# Fitting a minibinder to a sigma-70 region 2 domain

The target is a protein from a Verrucomicrobiota bacterium that contains an RNA polymerase sigma-70 region 2 domain, and the sequence used here may cover just one domain. The binding site is largely helical, with neighbouring loops supplying the rest.

Target sequence: MDNHEQFTRRWTEAQPIVAGYINAVVADFQEAEDLLQNVAVILLRKFPEYDAQRPFVAWAIGIAKREVLMARRHHARNFLCYPTIAMDNKNVIDNRGHR

Starting binder, a 91-residue minibinder: SRKEAILEAFRKLLDFIAEKVPSFRSSIEEIILYFGEDAEPLVASIKMSSREDLLELRRKFKRPVVIDGYEIYVNVDLEHGRLNIFIFPEE

Here is the predicted structure of the unmutated complex.
Amino acid sequence: MDNHEQFTRRWTEAQPIVAGYINAVVADFQEAEDLLQNVAVILLRKFPEYDAQRPFVAWAIGIAKREVLMARRHHARNFLCYPTIAMDNKNVIDNRGHR
Amino acid sequence: SRKEAILEAFRKLLDFIAEKVPSFRSSIEEIILYFGEDAEPLVASIKMSSREDLLELRRKFKRPVVIDGYEIYVNVDLEHGRLNIFIFPEE
């Protein structure tokens, strides 16, 4: 099985999860779609470096986070900022009900 | 270790979710955990039997959660019936 076929199979599994992450942190639909496409291109390019002992989805999400952070920095520097990642301190974990 | 700390944060998140959505644990059909040797990031994809619970989770978890210093993102995939969780190491 060549590298392109192996990549396509793994990306097919990973894509909905990667899209879910990007949509959770990027409000603009077009920006989210552009980022997803960029992530796919980067993953394909880096696939020869991929260590098959690591879960592909975790590797892909690591790359997606990097791309989101880079996009956020560009917005902060160049334009009025629409945050690409919302940080919320309102959700506090209470351990008393742990089972 | 860092891997153990991230797993503890994940367990705390599941407890928090179960407190907010009481039927959560009984709705779980499958947990797939993507968490390698170096453990960064942790990604969990949870198949859930209840669309109602997924809708409630989407409403209640619109924003990221911070547990033990870890940023935790939650995504509800209604099309595939999954709750997706993303935990990143401290930066």

All structures and shifts in binding described here come from computation, not experiment. Each round makes a pair of replacements in the best design so far, called the parent, so an outcome belongs to the pair.

## The first strand and the loops

Round 1 changes the binder's Tyr34 to Phe and Glu71 to Thr, and predicted affinity is lower. On the first strand, Tyr34 packs against the target's Ile17, Pro55 and Val57 and hydrogen-bonds to its Glu13. Phenylalanine keeps the packing but lacks the hydroxyl for that bond. Position 71 makes no lasting contact either way, so the missing bond is the likelier cause.

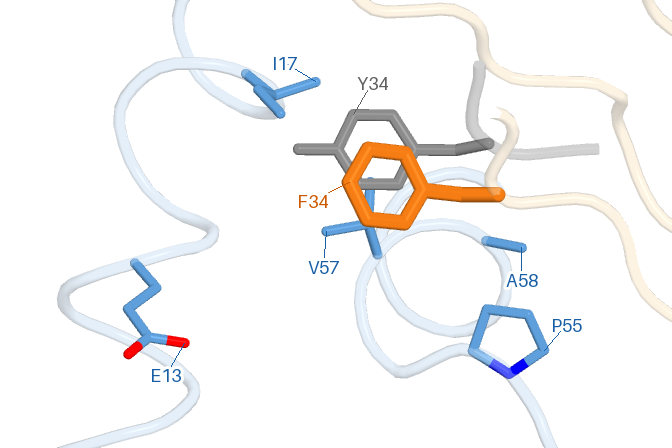
Tyr34 to Phe near the target's Glu13, Ile17, Pro55 and Val57, with the old side chain gray, the new one orange and target residues blue. These views use one predicted model apiece and draw its polar contacts as dashes; a bond that most other predictions lack is treated as absent in the text.

Round 2 brings two loop replacements, Gly36 to Ile and Arg63 to His, and underperforms in silico. Gly36 only grazes the target's Pro55, whereas isoleucine rests against both Pro55 and Arg54. Position 63 remains unengaged, and the binder shifts. The added packing may come at the expense of the backbone freedom that glycine gives a loop.

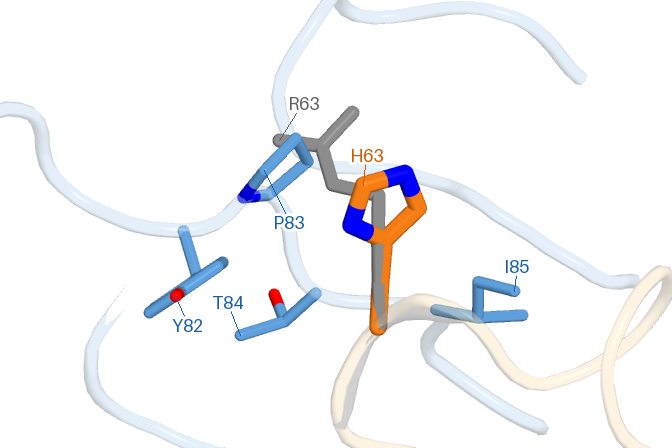
Arg63 to His beside target residues Tyr82 to Ile85, with the old binder overlaid on the new pose.

With Asp38 to Asn and Pro64 to Thr in round 3, the predicted effect is about neutral. Neither original loop residue holds steady contact with the target. Thr64 now brushes the target's Ile85, and the binder's Glu40 settles against the target's Arg54, but these additions bring no clear benefit. The parent stays.

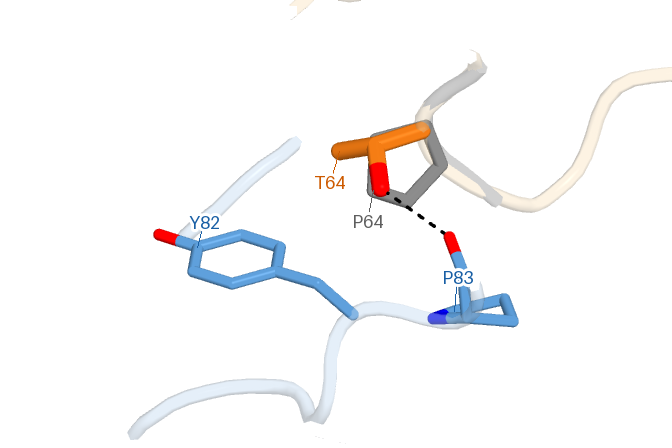
Pro64 to Thr near the target's Tyr82 and Pro83, with the old binder superimposed on the new pose.

## The sheet and its flanks

Round 4 changes Leu13 to Pro and Phe88 to Met, and the modelled interface deteriorates sharply. Phe88, on the fifth strand, lies against the target's Tyr21, Ile61 and Lys65; the flexible methionine loses Ile61. As the binder moves, its Val43 leaves the target's Val57, while its Tyr73 picks up the target's Ala24. Position 13 is outside the interface, but proline could disrupt the first helix, so either replacement may be responsible.

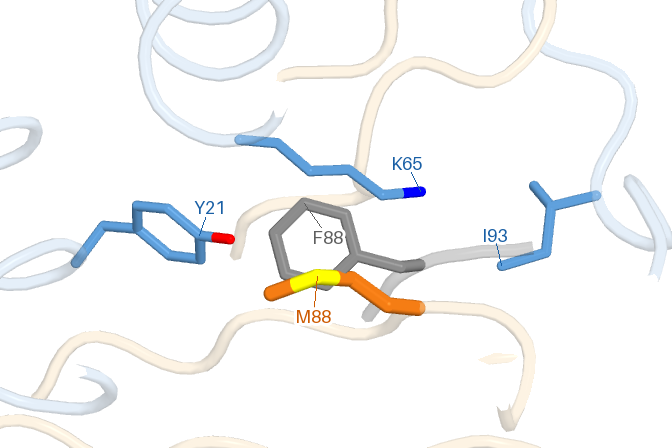
Phe88 to Met with the target's Tyr21, Lys65 and Ile93, the old binder aligned to the new pose.

In round 5, Glu71 to His and Asn75 to Asp leave predicted affinity essentially unchanged. Both sit on the fourth strand. Position 71 still has no stable partner, and aspartate, close to asparagine in shape, preserves the packing on the target's Gly20. The design is not carried forward.

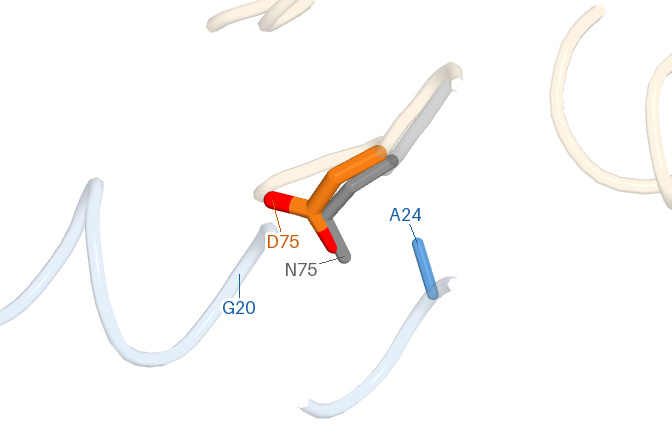
Asn75 to Asp opposite the target's Gly20 and Ala24.

Pro41 to Gly and Asp77 to Glu, in round 6, are predicted to destabilize the complex. The proline's ring reaches from a loop to the target's Ile61 and Gly62, and glycine gives up that packing. Position 77 loses its light touch on the target's Pro16. In the shifted pose, the binder's Val43 and His80 release the target's Val57 and Pro16, respectively. New contacts, including a salt bridge from the binder's Glu91 to the target's Lys65, apparently cannot compensate.

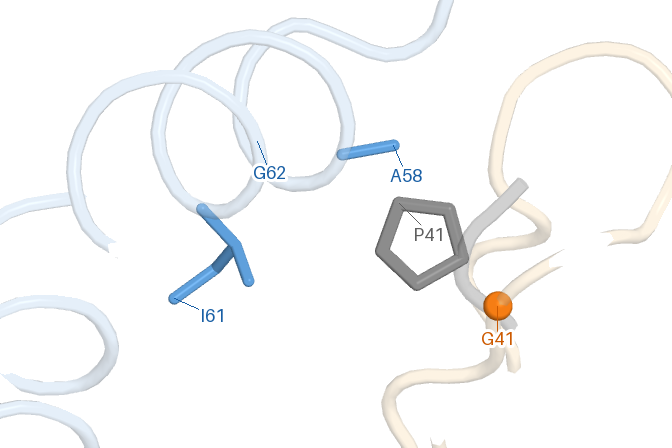
Pro41 to Gly facing the target's Ala58, Ile61 and Gly62.

Round 7 pairs Glu19 to His in the first helix with Arg63 to Asn in a loop, and the predicted effect is negative. Neither starting residue grips the target. Afterwards the binder sits differently, with Asn63 skimming the target's Ala24 and Met87. These contacts do not explain the decline.

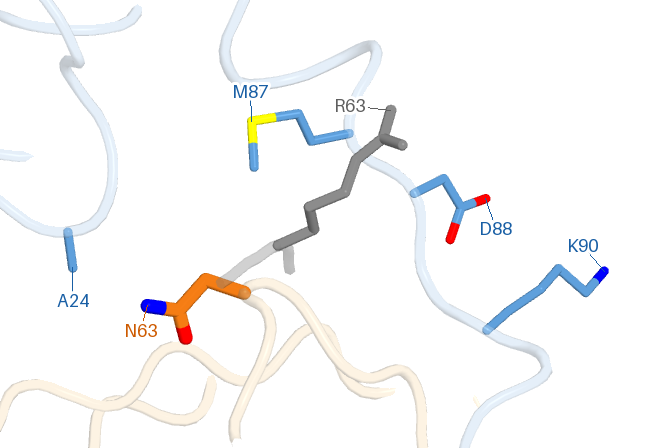
Arg63 to Asn among the target's Ala24, Met87, Asp88 and Lys90.

For round 8, Val74 to Ile and Phe88 to Trp, predicted affinity is lower. Position 74, on the fourth strand, stays at the fringe of the target's Ala24. Tryptophan retains the target's Ile61 and Lys65 but loses Tyr21, and the binder's Pro41 comes away from Ile61. The larger ring seems to fit this patch less well.

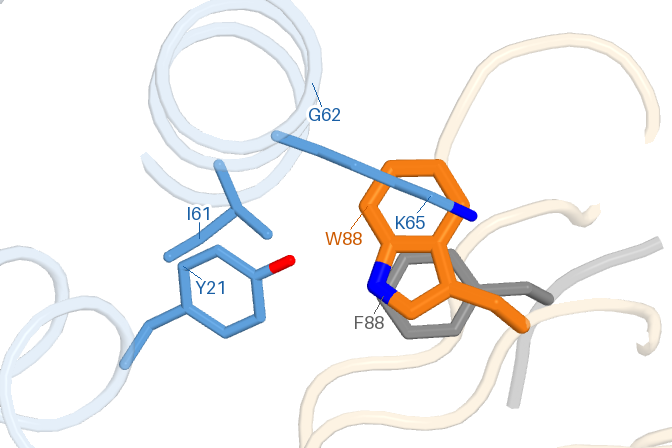
Phe88 to Trp alongside the target's Tyr21, Ile61, Gly62 and Lys65.

Round 9, with Glu71 to Asp and Phe88 to Tyr, underperforms badly in silico. No reliable binding arrangement emerges, so new contacts cannot be read. Glu71 has no steady partner in the parent, which casts suspicion on position 88. A hydroxyl may be hard to accommodate where phenylalanine meets the target's Tyr21, Ile61 and Lys65, though this remains conjecture.

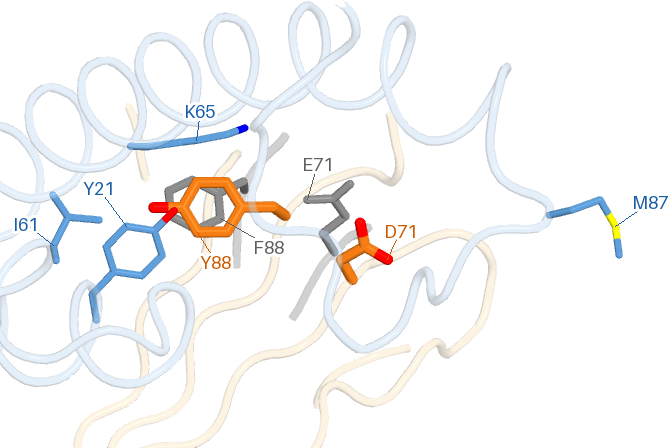
Phe88 to Tyr and Glu71 to Asp, shown with the target's Tyr21, Ile61, Lys65 and Met87.

Round 10 takes Phe35 to Arg and Tyr73 to Phe, and the modelled interface deteriorates. Position 35 remains barely in reach of the target's Pro55, and either ring at 73 packs on its Tyr21 and Val25. The contacts offer no explanation, although a charge in place of an aromatic ring might unsettle the binder's first strand.

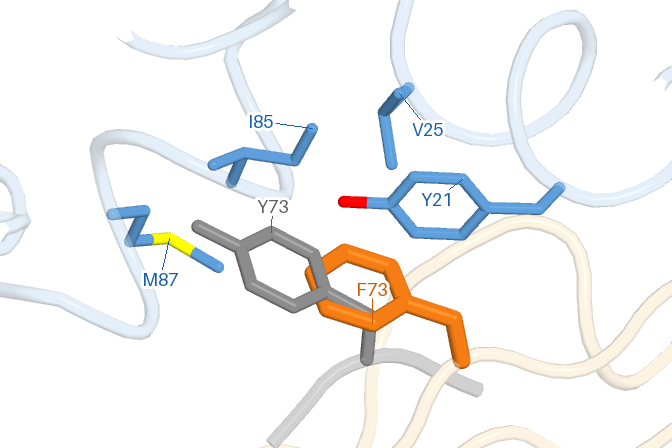
Tyr73 to Phe near the target's Tyr21, Val25, Ile85 and Met87.

## The binder's tail and middle strands

In round 11, Arg25 to Met and Glu91 to Ala have a negative predicted effect. Position 25, in the second helix, is uninvolved before and after. The terminal Glu91 lightly touches the target's Lys65, a contact alanine loses as the pose changes. Removing a negative charge near that lysine could account for some of the cost.

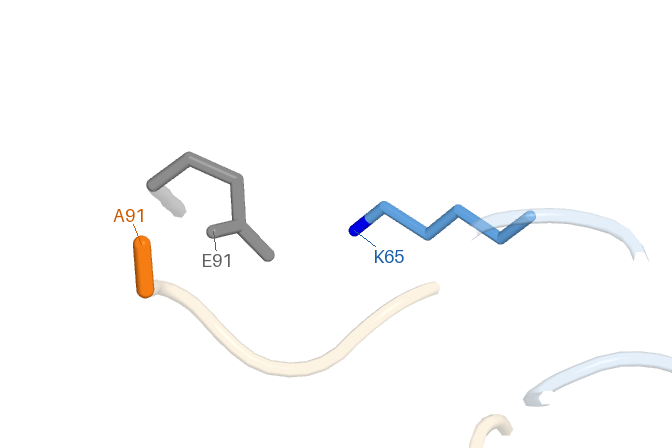
Glu91 to Ala next to the target's Lys65.

Round 12 combines Val66 to Gly with Tyr73 to Phe and outperforms the parent in silico. On the third strand, position 66 swaps a glancing contact with the target's Met87 for one with Ile93. Phe73 keeps the target's Tyr21 and Val25, and the binder's Glu37 gains a salt bridge to the target's Arg54. Meanwhile, the binder's Tyr34 and Pro41 loosen from the target's Ile17 and Ile61, respectively. Phe73 also appears in round 10, so it is no guarantee of a gain, and neither replacement is tested alone. Both enter the new parent.

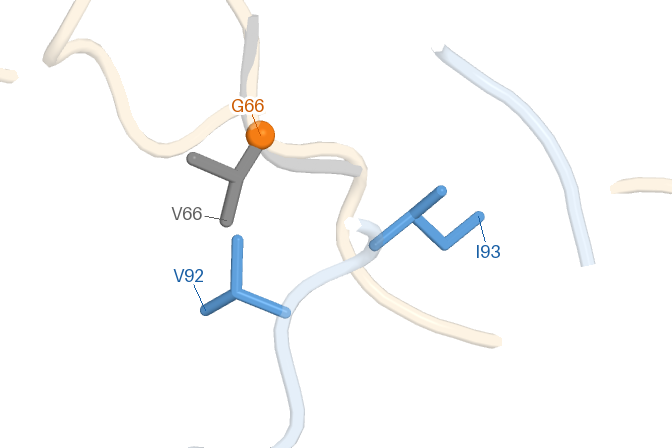
Val66 to Gly by the target's Val92 and Ile93, with the old binder placed on the new pose.

After Pro41 to Ala and Glu71 to His in round 13, predicted affinity is much lower. Alanine loses the proline's remaining light contact with the target's Ala58 and Ile61, and position 71 no longer brushes its Lys90. The binder shifts, pulling Val43 off the target's Val57 and Phe73 off its Tyr21. Since His71 seems tolerated in round 5, the smaller side chain at 41 is the stronger suspect.

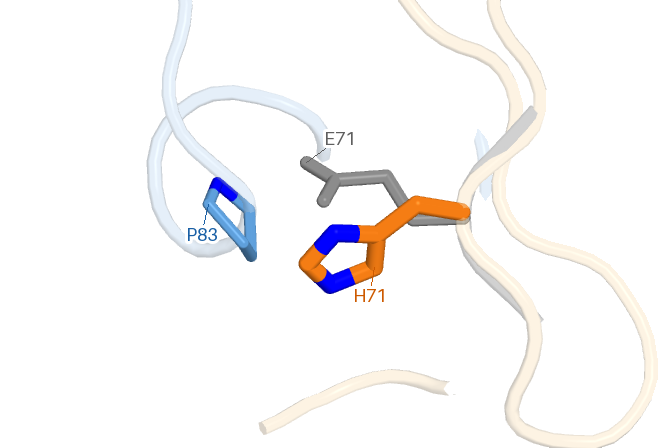
Glu71 to His near the target's Pro83, with the old binder overlaid on the new pose.

Round 14 introduces Gly66 to Gln and Asp77 to Leu, a pair predicted to destabilize the complex. Leucine packs more fully on the target's Pro16, while glutamine loses the faint contact with its Ile93. In the altered pose, the binder's Tyr34 and Pro41 regain the target's Glu13 and Ile61, and the binder's Glu40 takes over from Glu37 in bridging to the target's Arg54. The binder's Phe86, however, leaves the target's Gly20. Gains around the rim may not repay a poorer fit at the centre.

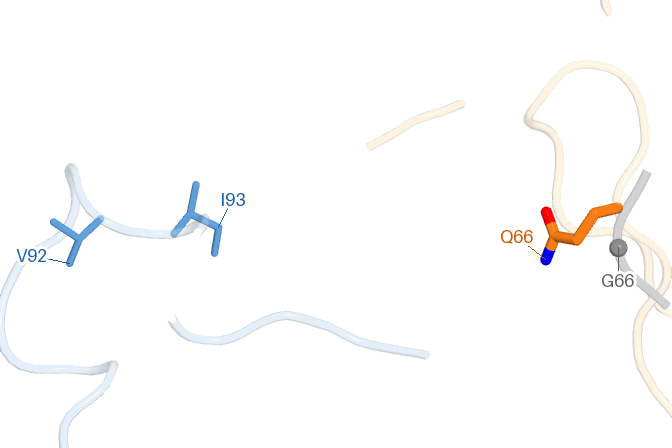
Gly66 to Gln beside the target's Val92 and Ile93.

## Around the target's Val57 and Ile61

With Phe16 to Tyr and Tyr34 to Leu in round 15, the predicted effect is strongly negative. Tyr16, in the first helix, reaches the target's Val92, which Phe16 does not hold in this parent. Leu34 keeps the packing on the target's Pro55 and Val57, yet the binder moves. Leucine may be a poor stand-in for a broad, flat ring, but the contacts alone do not account for so large a drop.

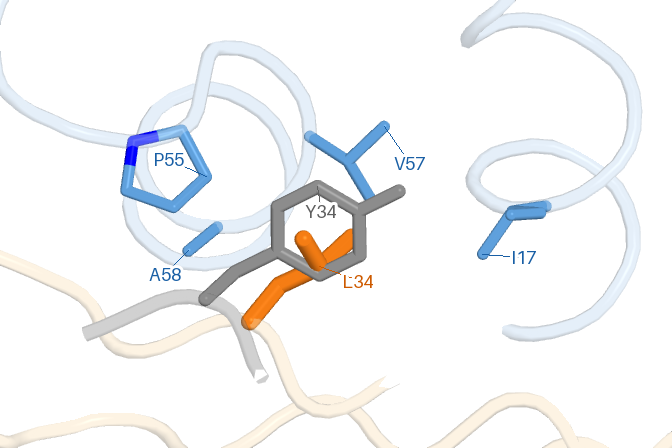
Tyr34 to Leu among the target's Ile17, Pro55, Val57 and Ala58.

Round 16 changes Asp38 to Gly and Pro41 to Phe, and the modelled interface improves. Where proline only grazes the target, phenylalanine packs on its Ala58, Ile61 and Gly62. Small residues leave a helix surface open, which probably suits a flat ring. Gly38 makes no steady contact but might help the loop adjust. The binder resettles, and its Glu91 forms a salt bridge with the target's Arg72. Its Tyr34, Val43 and Phe73 give up the target's Pro55, Val57 and Tyr21, respectively. This design becomes the parent.

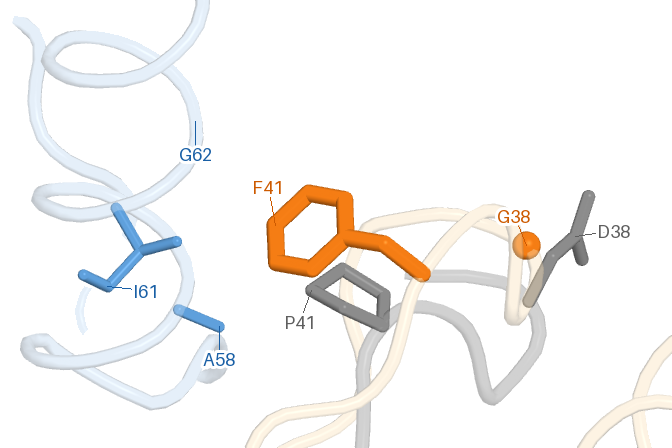
Pro41 to Phe and Asp38 to Gly, shown with the target's Ala58, Ile61 and Gly62.

Round 17 makes Ser45 to Met and Glu90 to Gln, and predicted affinity is far lower. On the second strand, methionine turns a slight touch on the target's Ile17 into full packing, while Gln90 loses a marginal contact with its Asp88. The binder shifts, bringing Tyr34 onto the target's Pro55 and Phe73 onto its Ala24. These gains leave the decline unexplained, though methionine's bulk might push the sheet out of position.

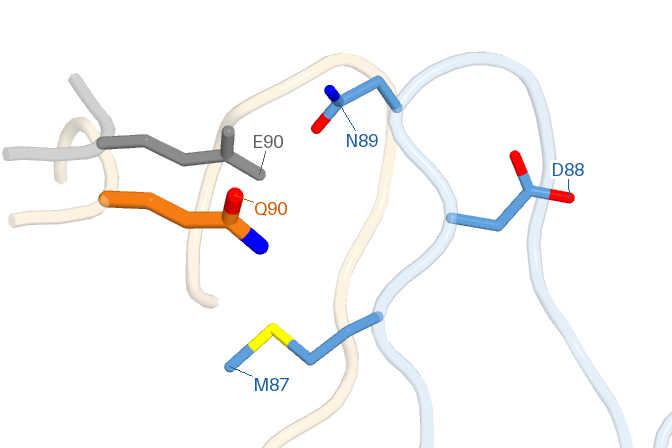
Glu90 to Gln near the target's Met87, Asp88 and Asn89.

## The interface as a whole

The best design comes from round 16 and carries Asp38 to Gly, Pro41 to Phe, Val66 to Gly and Tyr73 to Phe. It far outperforms the starting binder in silico, and its interface is modelled with confidence.

Final sequence: SRKEAILEAFRKLLDFIAEKVPSFRSSIEEIILYFGEGAEFLVASIKMSSREDLLELRRKFKRPVGIDGYEIFVNVDLEHGRLNIFIFPEE

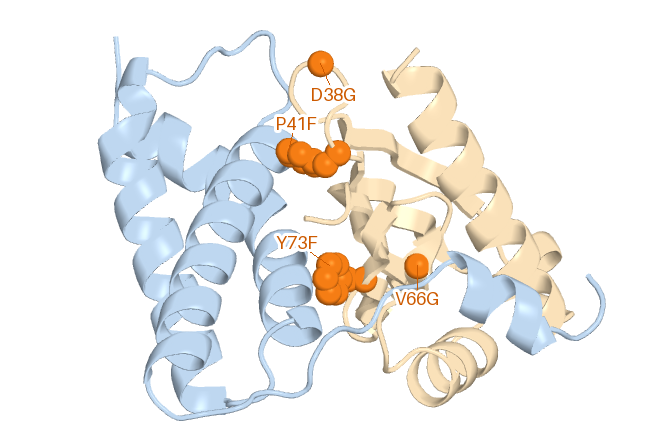
The final complex, with the target pale blue, the binder pale orange and side chains that differ from the start as orange spheres.

The predictions favor an aromatic binder face laid across the target's helices. At its centre, the binder's Phe86 covers the target's Ile17, Gly20, Tyr21 and Ile61, while Phe88 meets Tyr21, Ile61 and Lys65. Phe86 is never varied, but every design with Met, Trp or Tyr at 88 underperforms. Position 41 appears to want a large hydrophobic ring over the target's Ala58, Ile61 and Gly62; designs with Gly or Ala there fare worse.

Around that core, the models favor the binder's Tyr34 on the target's Val57, Val43 on Ile61 and an aromatic residue at 73 on Val25. The binder's Asn75, or similarly shaped Asp, suits the target's Gly20, and its His80 rests on the target's Pro16. Glycine at binder positions 38 and 66 accompanies the predicted gains, and the acidic Glu91 pairs with the target's Arg72.

The predictions argue against giving up Tyr34 or Phe88, shrinking position 41, or putting proline in the first helix. They also discourage adding bulk just to gain contacts, since designs with extra packing at binder positions 36, 45 and 77 all shift and have lower predicted affinity.